# Changes to a minibinder against a cyclophilin-like fold protein

The target was a cyclophilin-like fold protein from Bacillota.

Target sequence: MNDLGYSFSEEPNDRDDTASQRQISVRIDDNTIVYALNDGSAADSLYEMLPLSVEVEDYSTNEKIFYPEEGLDTSNSPLAQGGSGTLAYYEPWGDVVFFYGEYNENPGLFELGQIVSGEELINQMSGTITIEIAE

Starting binder sequence: QEEEEEEEIEERMRKIIADIIRRINELIDILNSLGVEGILRDEKALKYVLRLITEIIILIPWLIKLYKQLLQQ

This is the structural model for those sequences.
Amino acid sequence: MNDLGYSFSEEPNDRDDTASQRQISVRIDDNTIVYALNDGSAADSLYEMLPLSVEVEDYSTNEKIFYPEEGLDTSNSPLAQGGSGTLAYYEPWGDVVFFYGEYNENPGLFELGQIVSGEELINQMSGTITIEIAE
Amino acid sequence: QEEEEEEEIEERMRKIIADIIRRINELIDILNSLGVEGILRDEKALKYVLRLITEIIILIPWLIKLYKQLLQQ
Repeated sequence: MNDLGYSFSEEPNDRDDTASQRQISVRIDDNTIVYALNDGSAADSLYEMLPLSVEVEDYSTNEKIFYPEEGLDTSNSPLAQGGSGTLAYYEPWGDVVFFYGEYNENPGLFELGQIVSGEELINQMSGTITIEIAE
Repeated sequence: QEEEEEEEIEERMRKIIADIIRRINELIDILNSLGVEGILRDEKALKYVLRLITEIIILIPWLIKLYKQLLQQ
């Protein structure tokens, strides 16, 4: 079978998809923390659930966590790669994680996004927080 | 370089081993504080213990995978 020749035409695209990254706001009393979500399936799952009002918990010395009512779809999501300010999902326990310290690679830990602003406020989260789509 | 790749694998292994040890130490601390019966009667403590155990279990195969990669260098 002979291959059919195709002419590739790449039009310049003034839209920068990385510059239109979805953002979410986490509200704690008078304070707001902003994350930029990635394109993964787990981030899609979280985004579709918003807005949320959830109870935040402490885990370890570097995590604030909450448990969404339904598990996030990790089938097309990158593993979290470390660094303070990562928003992640720990699939074995079904919790969303706000990191405020260094963490190491873990095969159950999927990245949802990265901090945009308010990183210094993460370790002060307590009680009920509100998560919503950011403008 | 091959030496740089080996150093990266070793550094990753060092971090994972430290994570496992840290979680074991937390388990020991909780056991010393509450005992088995105290853990079983405190839903928050039991949940925390189970999460620590989960972390340790999931990290071990990952560490073994890295060890095997190091042997191939």

All structures and effects on binding were computed, and none was measured experimentally.

## R to L at position 51

The binder was changed from R to L at position 51, and severely impaired binding was predicted. In helix 3, R51 had formed a salt bridge with target D95, hydrogen-bonded to Y67 and rested against Y59 and W93. The mutant could not be placed reliably on the target. Leucine probably lacked the reach and charge needed at this aromatic, acidic site. The starting design remained the baseline.

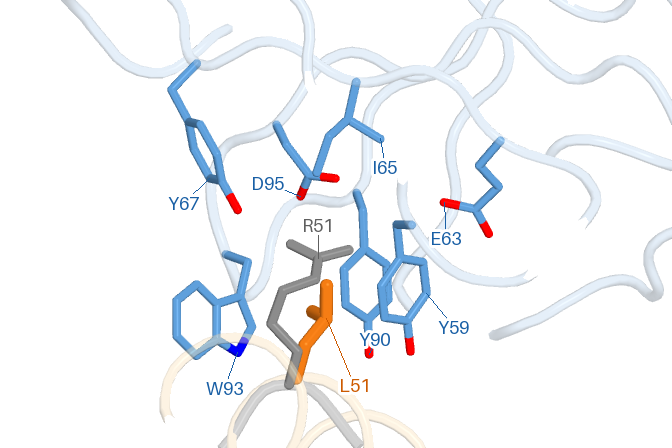
R to L at position 51 near target Y59, Y67, W93 and D95, with the old side chain gray, the new one orange and target residues blue. These views use one predicted model apiece and draw its polar contacts as dashes; the text follows the consensus of the predictions, so the two can differ.

## T to V at position 54

With T to V at position 54, predicted affinity was raised relative to the baseline. T54 had contacted target Y90 and W93, hydrogen-bonding to the latter. Valine kept only the W93 packing, while binder I58 gained contact with target P92. Exchanging a hydroxyl for a methyl group may have suited these largely nonpolar surroundings. This mutant became the baseline.

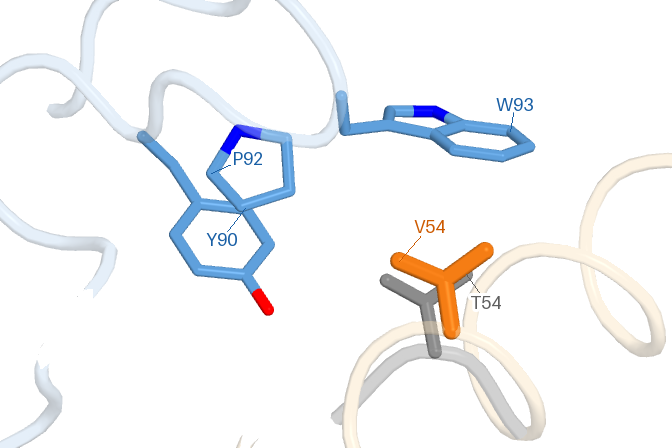
T to V at position 54, with target Y90, P92 and W93.

## K to F at position 15

When K was changed to F at position 15, the binder was predicted to bind far worse. K15, in helix 1, had lain against target N104, and the mutant yielded no dependable complex. A rigid ring may have fitted poorly beside this polar loop. Lysine was retained.

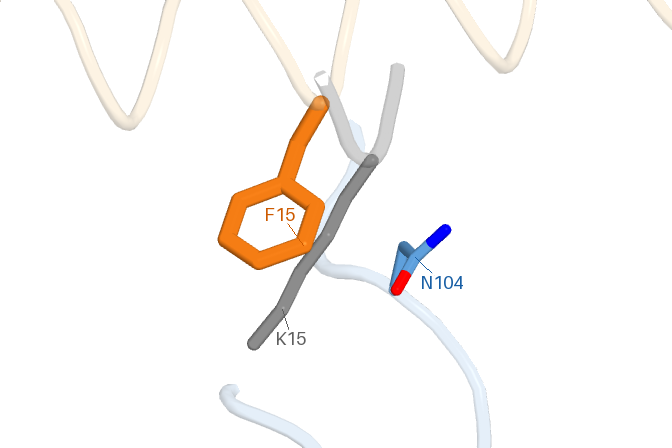
K to F at position 15, beside target N104.

## L to I at position 59

The change of L to I at position 59 brought a large impairment in modelled binding. L59 had packed against target N106, whereas isoleucine only grazed E105, N106 and P107. Binder K15 and I16 also lost their packing against target N104 and E105. Branching nearer the backbone apparently spoiled the fit along this loop, and leucine was kept.

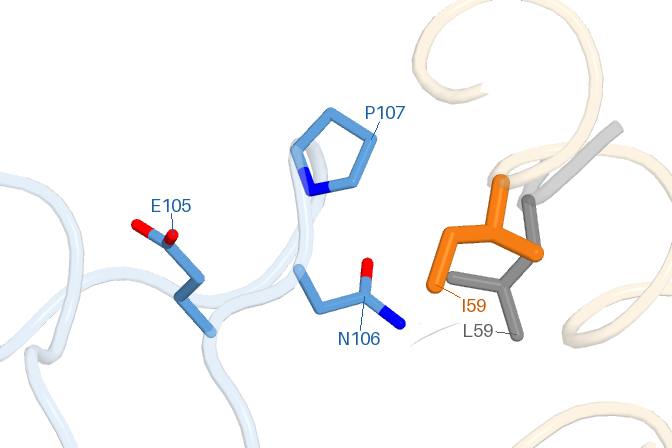
L to I at position 59, with target E105, N106 and P107.

## K to Y at position 47 and L to V at position 50

With K to Y at position 47 and L to V at position 50, predicted affinity fell far below the baseline. K47 had rested on target Y67 and W93, and tyrosine hydrogen-bonded to both. V50 still contacted W93, as leucine had. Binder W62 gained target L79, while binder I16 lost target E105. These contacts did not explain so large a decline, and neither change was kept.

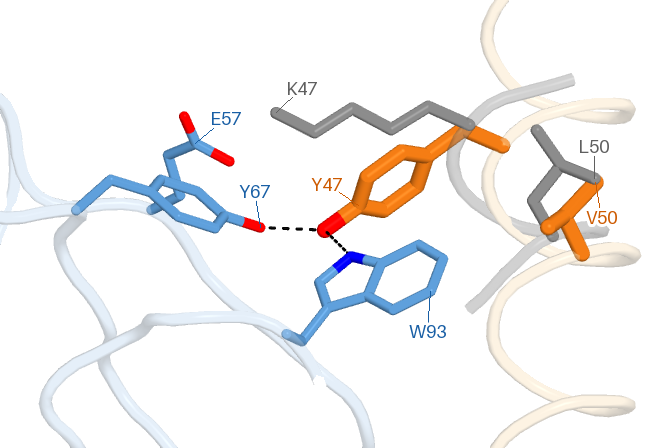
K to Y at position 47 and L to V at position 50, with target E57, Y67 and W93.

## L to M at position 50 and R to G at position 51

When L to M at position 50 was combined with R to G at position 51, much weaker binding was predicted. In the baseline, L50 lay on target W93, while R51 bridged to target E63 and D95 and packed among Y59, Y90 and W93. No reliable binding mode emerged. Given the earlier leucine mutant at position 51, loss of arginine was the likelier cause, although it was not isolated here. Both changes were discarded.

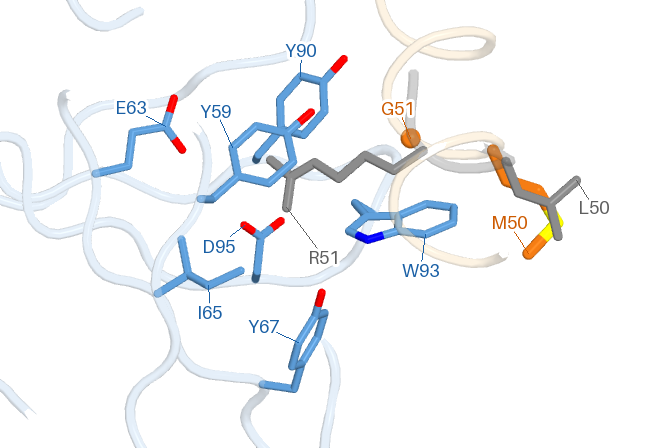
L to M at position 50 and R to G at position 51, with target Y59, E63, Y90, W93 and D95.

## L to G at position 52 and E to M at position 55

The binder was changed from L to G at position 52 and from E to M at position 55, and computed binding was enhanced. L52 had only brushed target Y59, whereas G52 made a backbone hydrogen bond to it. M55 lost the glutamate's hydrogen bond to Y59, kept its packing against Y59 and Y90, and added backbone hydrogen bonds to target Y90 and N106.

Elsewhere, binder E26 and Y48 gained hydrogen bonds to target S60 and Y59, respectively, and binder W62 reached target L79. Binder K15, I16 and D19 lost contacts with target N104 and E105. Glycine may have allowed a closer approach, and methionine may have suited the aromatic rings better than a carboxylate, but their contributions were not separated. Both entered the baseline.

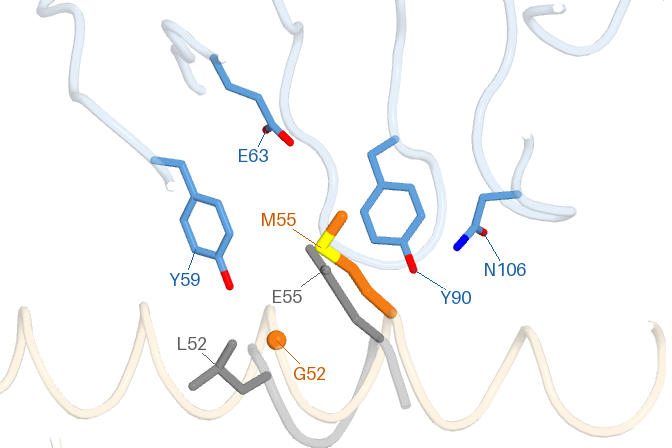
L to G at position 52 and E to M at position 55, with target Y59, E63, Y90 and N106.

## K to R at position 47

With K to R at position 47, predicted affinity was neither clearly raised nor lowered. Arginine preserved the salt bridge to target E57 but lost contact with Y67, and binder M55 lost its hydrogen bond to target Y90. Either cation appeared able to pair with E57. The baseline was unchanged.

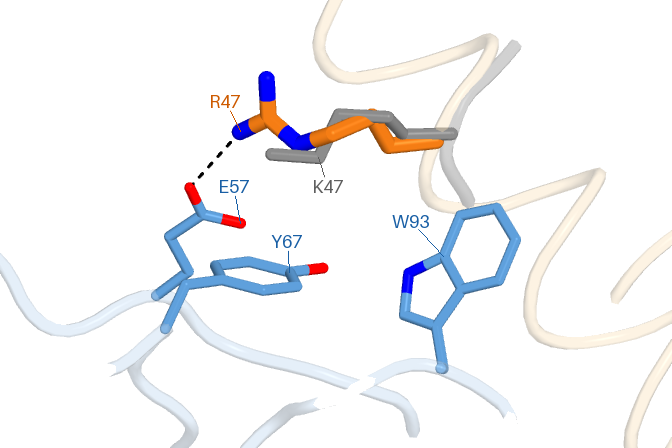
K to R at position 47, with target E57, Y67 and W93.

## I to V at position 58

When I was changed to V at position 58, the binder was expected to bind better. Isoleucine had touched target P92 and P107, but valine retained only P107, and the hydrogen bond from binder M55 to target Y90 disappeared. These losses did not explain the gain, though a slightly smaller side chain may have sat more easily near the prolines. This mutant became the baseline.

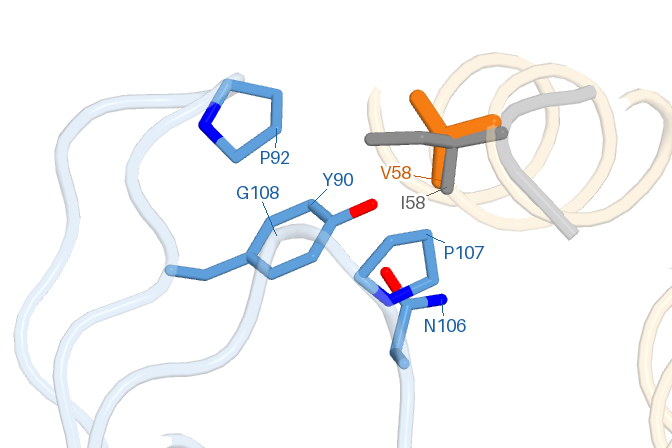
I to V at position 58, with target Y90, P92 and P107.

## K to R at position 47 in the V58 background

The new baseline was changed from K to R at position 47, with essentially no net effect on predicted binding. As before, the salt bridge to target E57 persisted and the Y67 contact was lost. The change was not adopted.

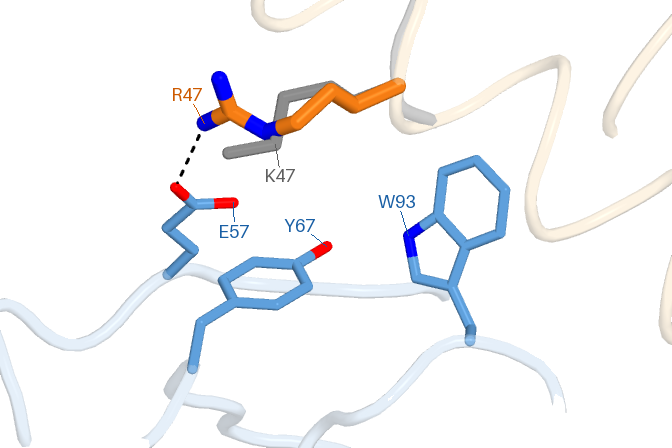
K to R at position 47, beside target E57, Y67 and W93.

## K to S, D to L, G to W and W to L at positions 15, 19, 52 and 62

With K to S at position 15, D to L at position 19, G to W at position 52 and W to L at position 62, computed affinity was greatly lowered. K15 had grazed target N104, D19 had packed against it, and W62 had covered target L79 and E105 through P107. The mutant had no trustworthy placement. Tryptophan at position 52 may have crowded target Y59, but any of the changes could have contributed. None was kept.

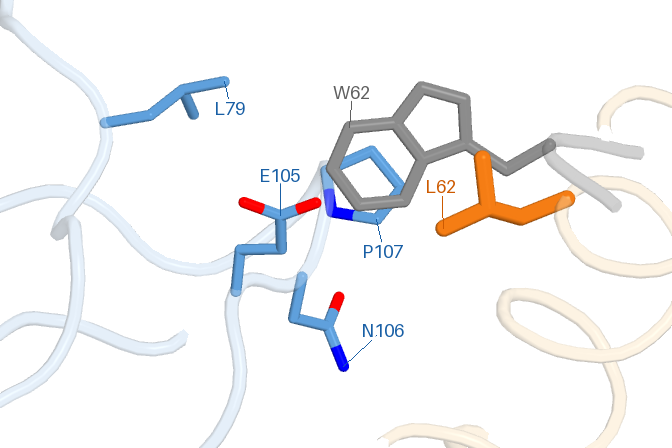
W to L at position 62, with target L79, E105, N106 and P107.

## R to Q at position 22

When R was changed to Q at position 22, the binder was predicted to bind about equally well. R22, in helix 1, had made only glancing contact with target S60 and N104, and glutamine just reached S60. The charge seemed dispensable, and the baseline stood.

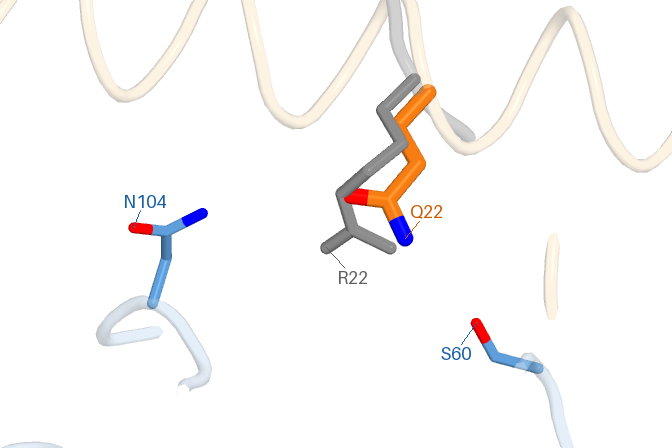
R to Q at position 22, with target S60 and N104.

## E to I, K to N, K to R and W to F at positions 5, 15, 47 and 62

The binder received E to I at position 5, K to N at position 15, K to R at position 47 and W to F at position 62, and an enhancement in predicted binding followed. Position 5 had no persistent target contact, and N15 skimmed target N104 as lysine had. R47 maintained the contacts with target E57 and Y67. F62 kept the tryptophan's packing against target E105 and P107 but gave up L79 and N106.

Binder V54 and V58 both gained target P92, while binder M55 lost its hydrogen bond to target N106. The smaller ring may have let helix 3 settle toward P92, although no single change could be credited. All four entered the baseline.

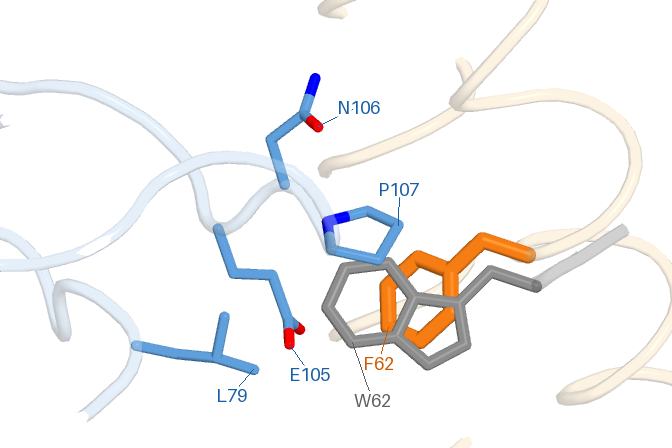
W to F at position 62, with target L79, E105, N106 and P107.

## L to K at position 34

With L to K at position 34, modelled affinity stayed near the baseline. Neither side chain engaged the target steadily from this helix 1 position. A salt bridge between binder R23 and target E63 was lost at little apparent cost. The change was not carried forward.

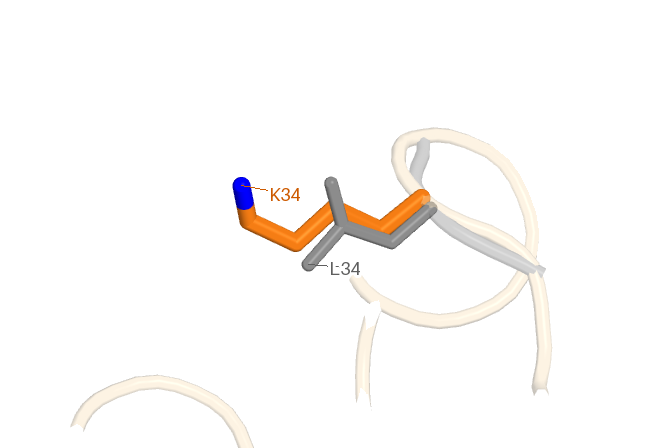
L to K at position 34, with no target residue close enough to draw.

## K to S at position 65

When K was changed to S at position 65, the binder was expected to bind about as well as before. This helix 3 position made no lasting target contact with either residue, which probably explained its tolerance. Lysine was retained.

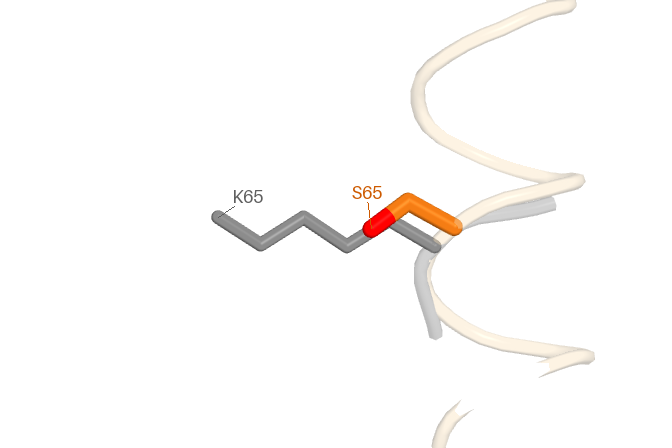
K to S at position 65, with no target residue near enough to show.

## Y to L at position 48 and V to A at position 58

The binder was changed from Y to L at position 48 and from V to A at position 58, and predicted binding was strongly impaired. L48 still lay against target Y59 but lacked the tyrosine's hydrogen bonds to Y59 and the S60 backbone. A58 kept target P107 and lost P92.

Binder R47, V54 and M55 lost packing against target Y67, P92 and Y59, respectively, although V54 gained target Y90 and M55 regained its bond to target N106. Shrinking both side chains may have shifted helix 3, but their effects could not be separated. Both changes were discarded.

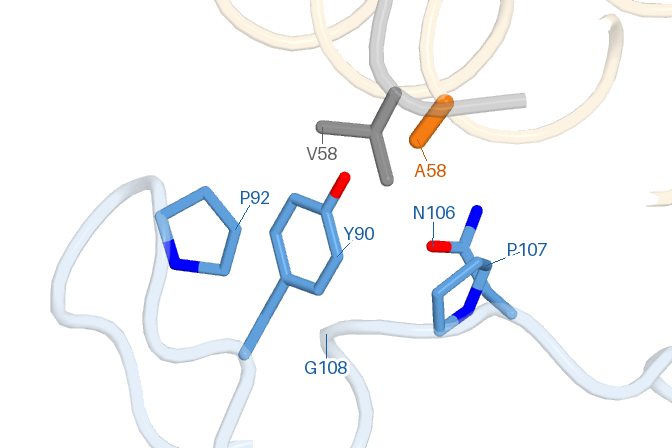
V to A at position 58, with target Y90, P92 and P107.

## R to V at position 12

With R to V at position 12, predicted affinity was lowered. R12, in helix 1, had formed a salt bridge with target E105, whereas the short, neutral valine made no stable contact. Binder R23, L59 and F62 also lost contacts with target E63, N106 and E105, respectively, suggesting that the bridge helped position both helices. Arginine was kept.

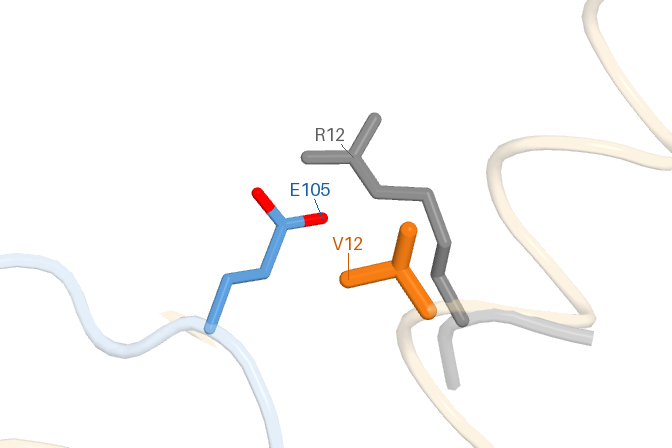
R to V at position 12, beside target E105.

## E to K at position 10

When E was changed to K at position 10, the binder was predicted to bind about equally well. Neither residue contacted the target consistently, so the charge reversal in helix 1 probably had little bearing on the interface. The baseline was unchanged.

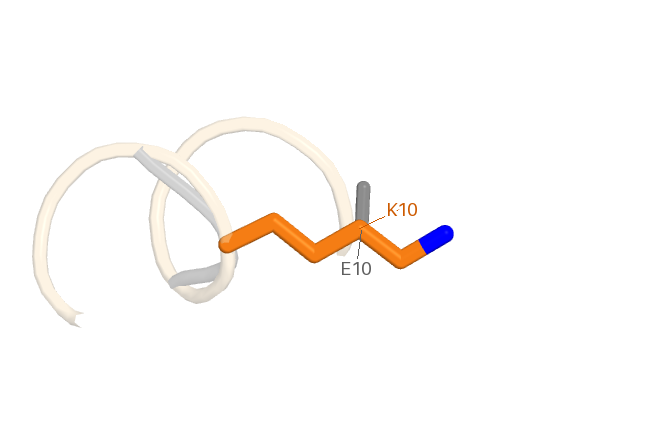
E to K at position 10, with no target residue close enough to draw.

## Final design and target preferences

The best design carried I5, N15, R47, G52, V54, M55, V58 and F62. It was predicted to bind far better than the starting design, and its interface was modelled with confidence.

Final binder sequence: QEEEIEEEIEERMRNIIADIIRRINELIDILNSLGVEGILRDEKALRYVLRGIVMIIVLIPFLIKLYKQLLQQ

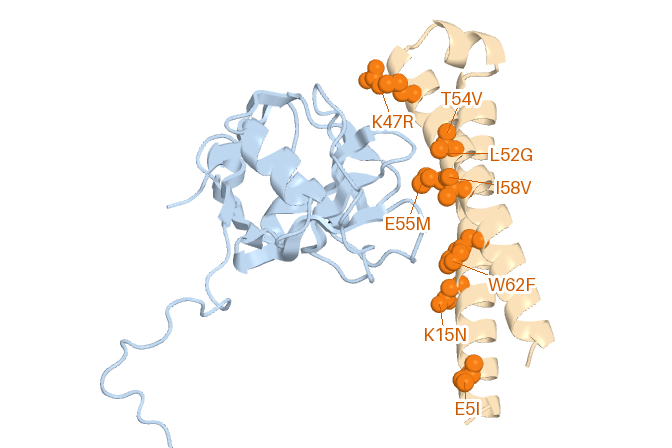
The final complex, with the target pale blue, the binder pale orange and side chains differing from the start as orange spheres.

The predictions favored an interface carried by binder helix 3, with arginine at position 51 reaching target E63 and D95 among aromatic rings. Nonpolar binder residues L50, V54, M55 and V58 covered the patch formed by target Y59, Y90, P92, W93 and P107. Leucine at position 59 and an aromatic ring at position 62 met the target's E105 to P107 loop. The favored designs also had tyrosine at position 48 and glycine at position 52 beside target Y59, though neither was tested alone.

Around this core, the predictions favored arginine at position 12 for target E105 and either lysine or arginine at position 47 for target E57. Binder positions 10, 22, 34 and 65 tolerated the changes tried. The predictions argued against removing R51 or R12, placing phenylalanine at position 15 or using isoleucine at position 59. They also disfavored Y47 with V50, L48 with A58, and the combination of S15, L19, W52 and L62.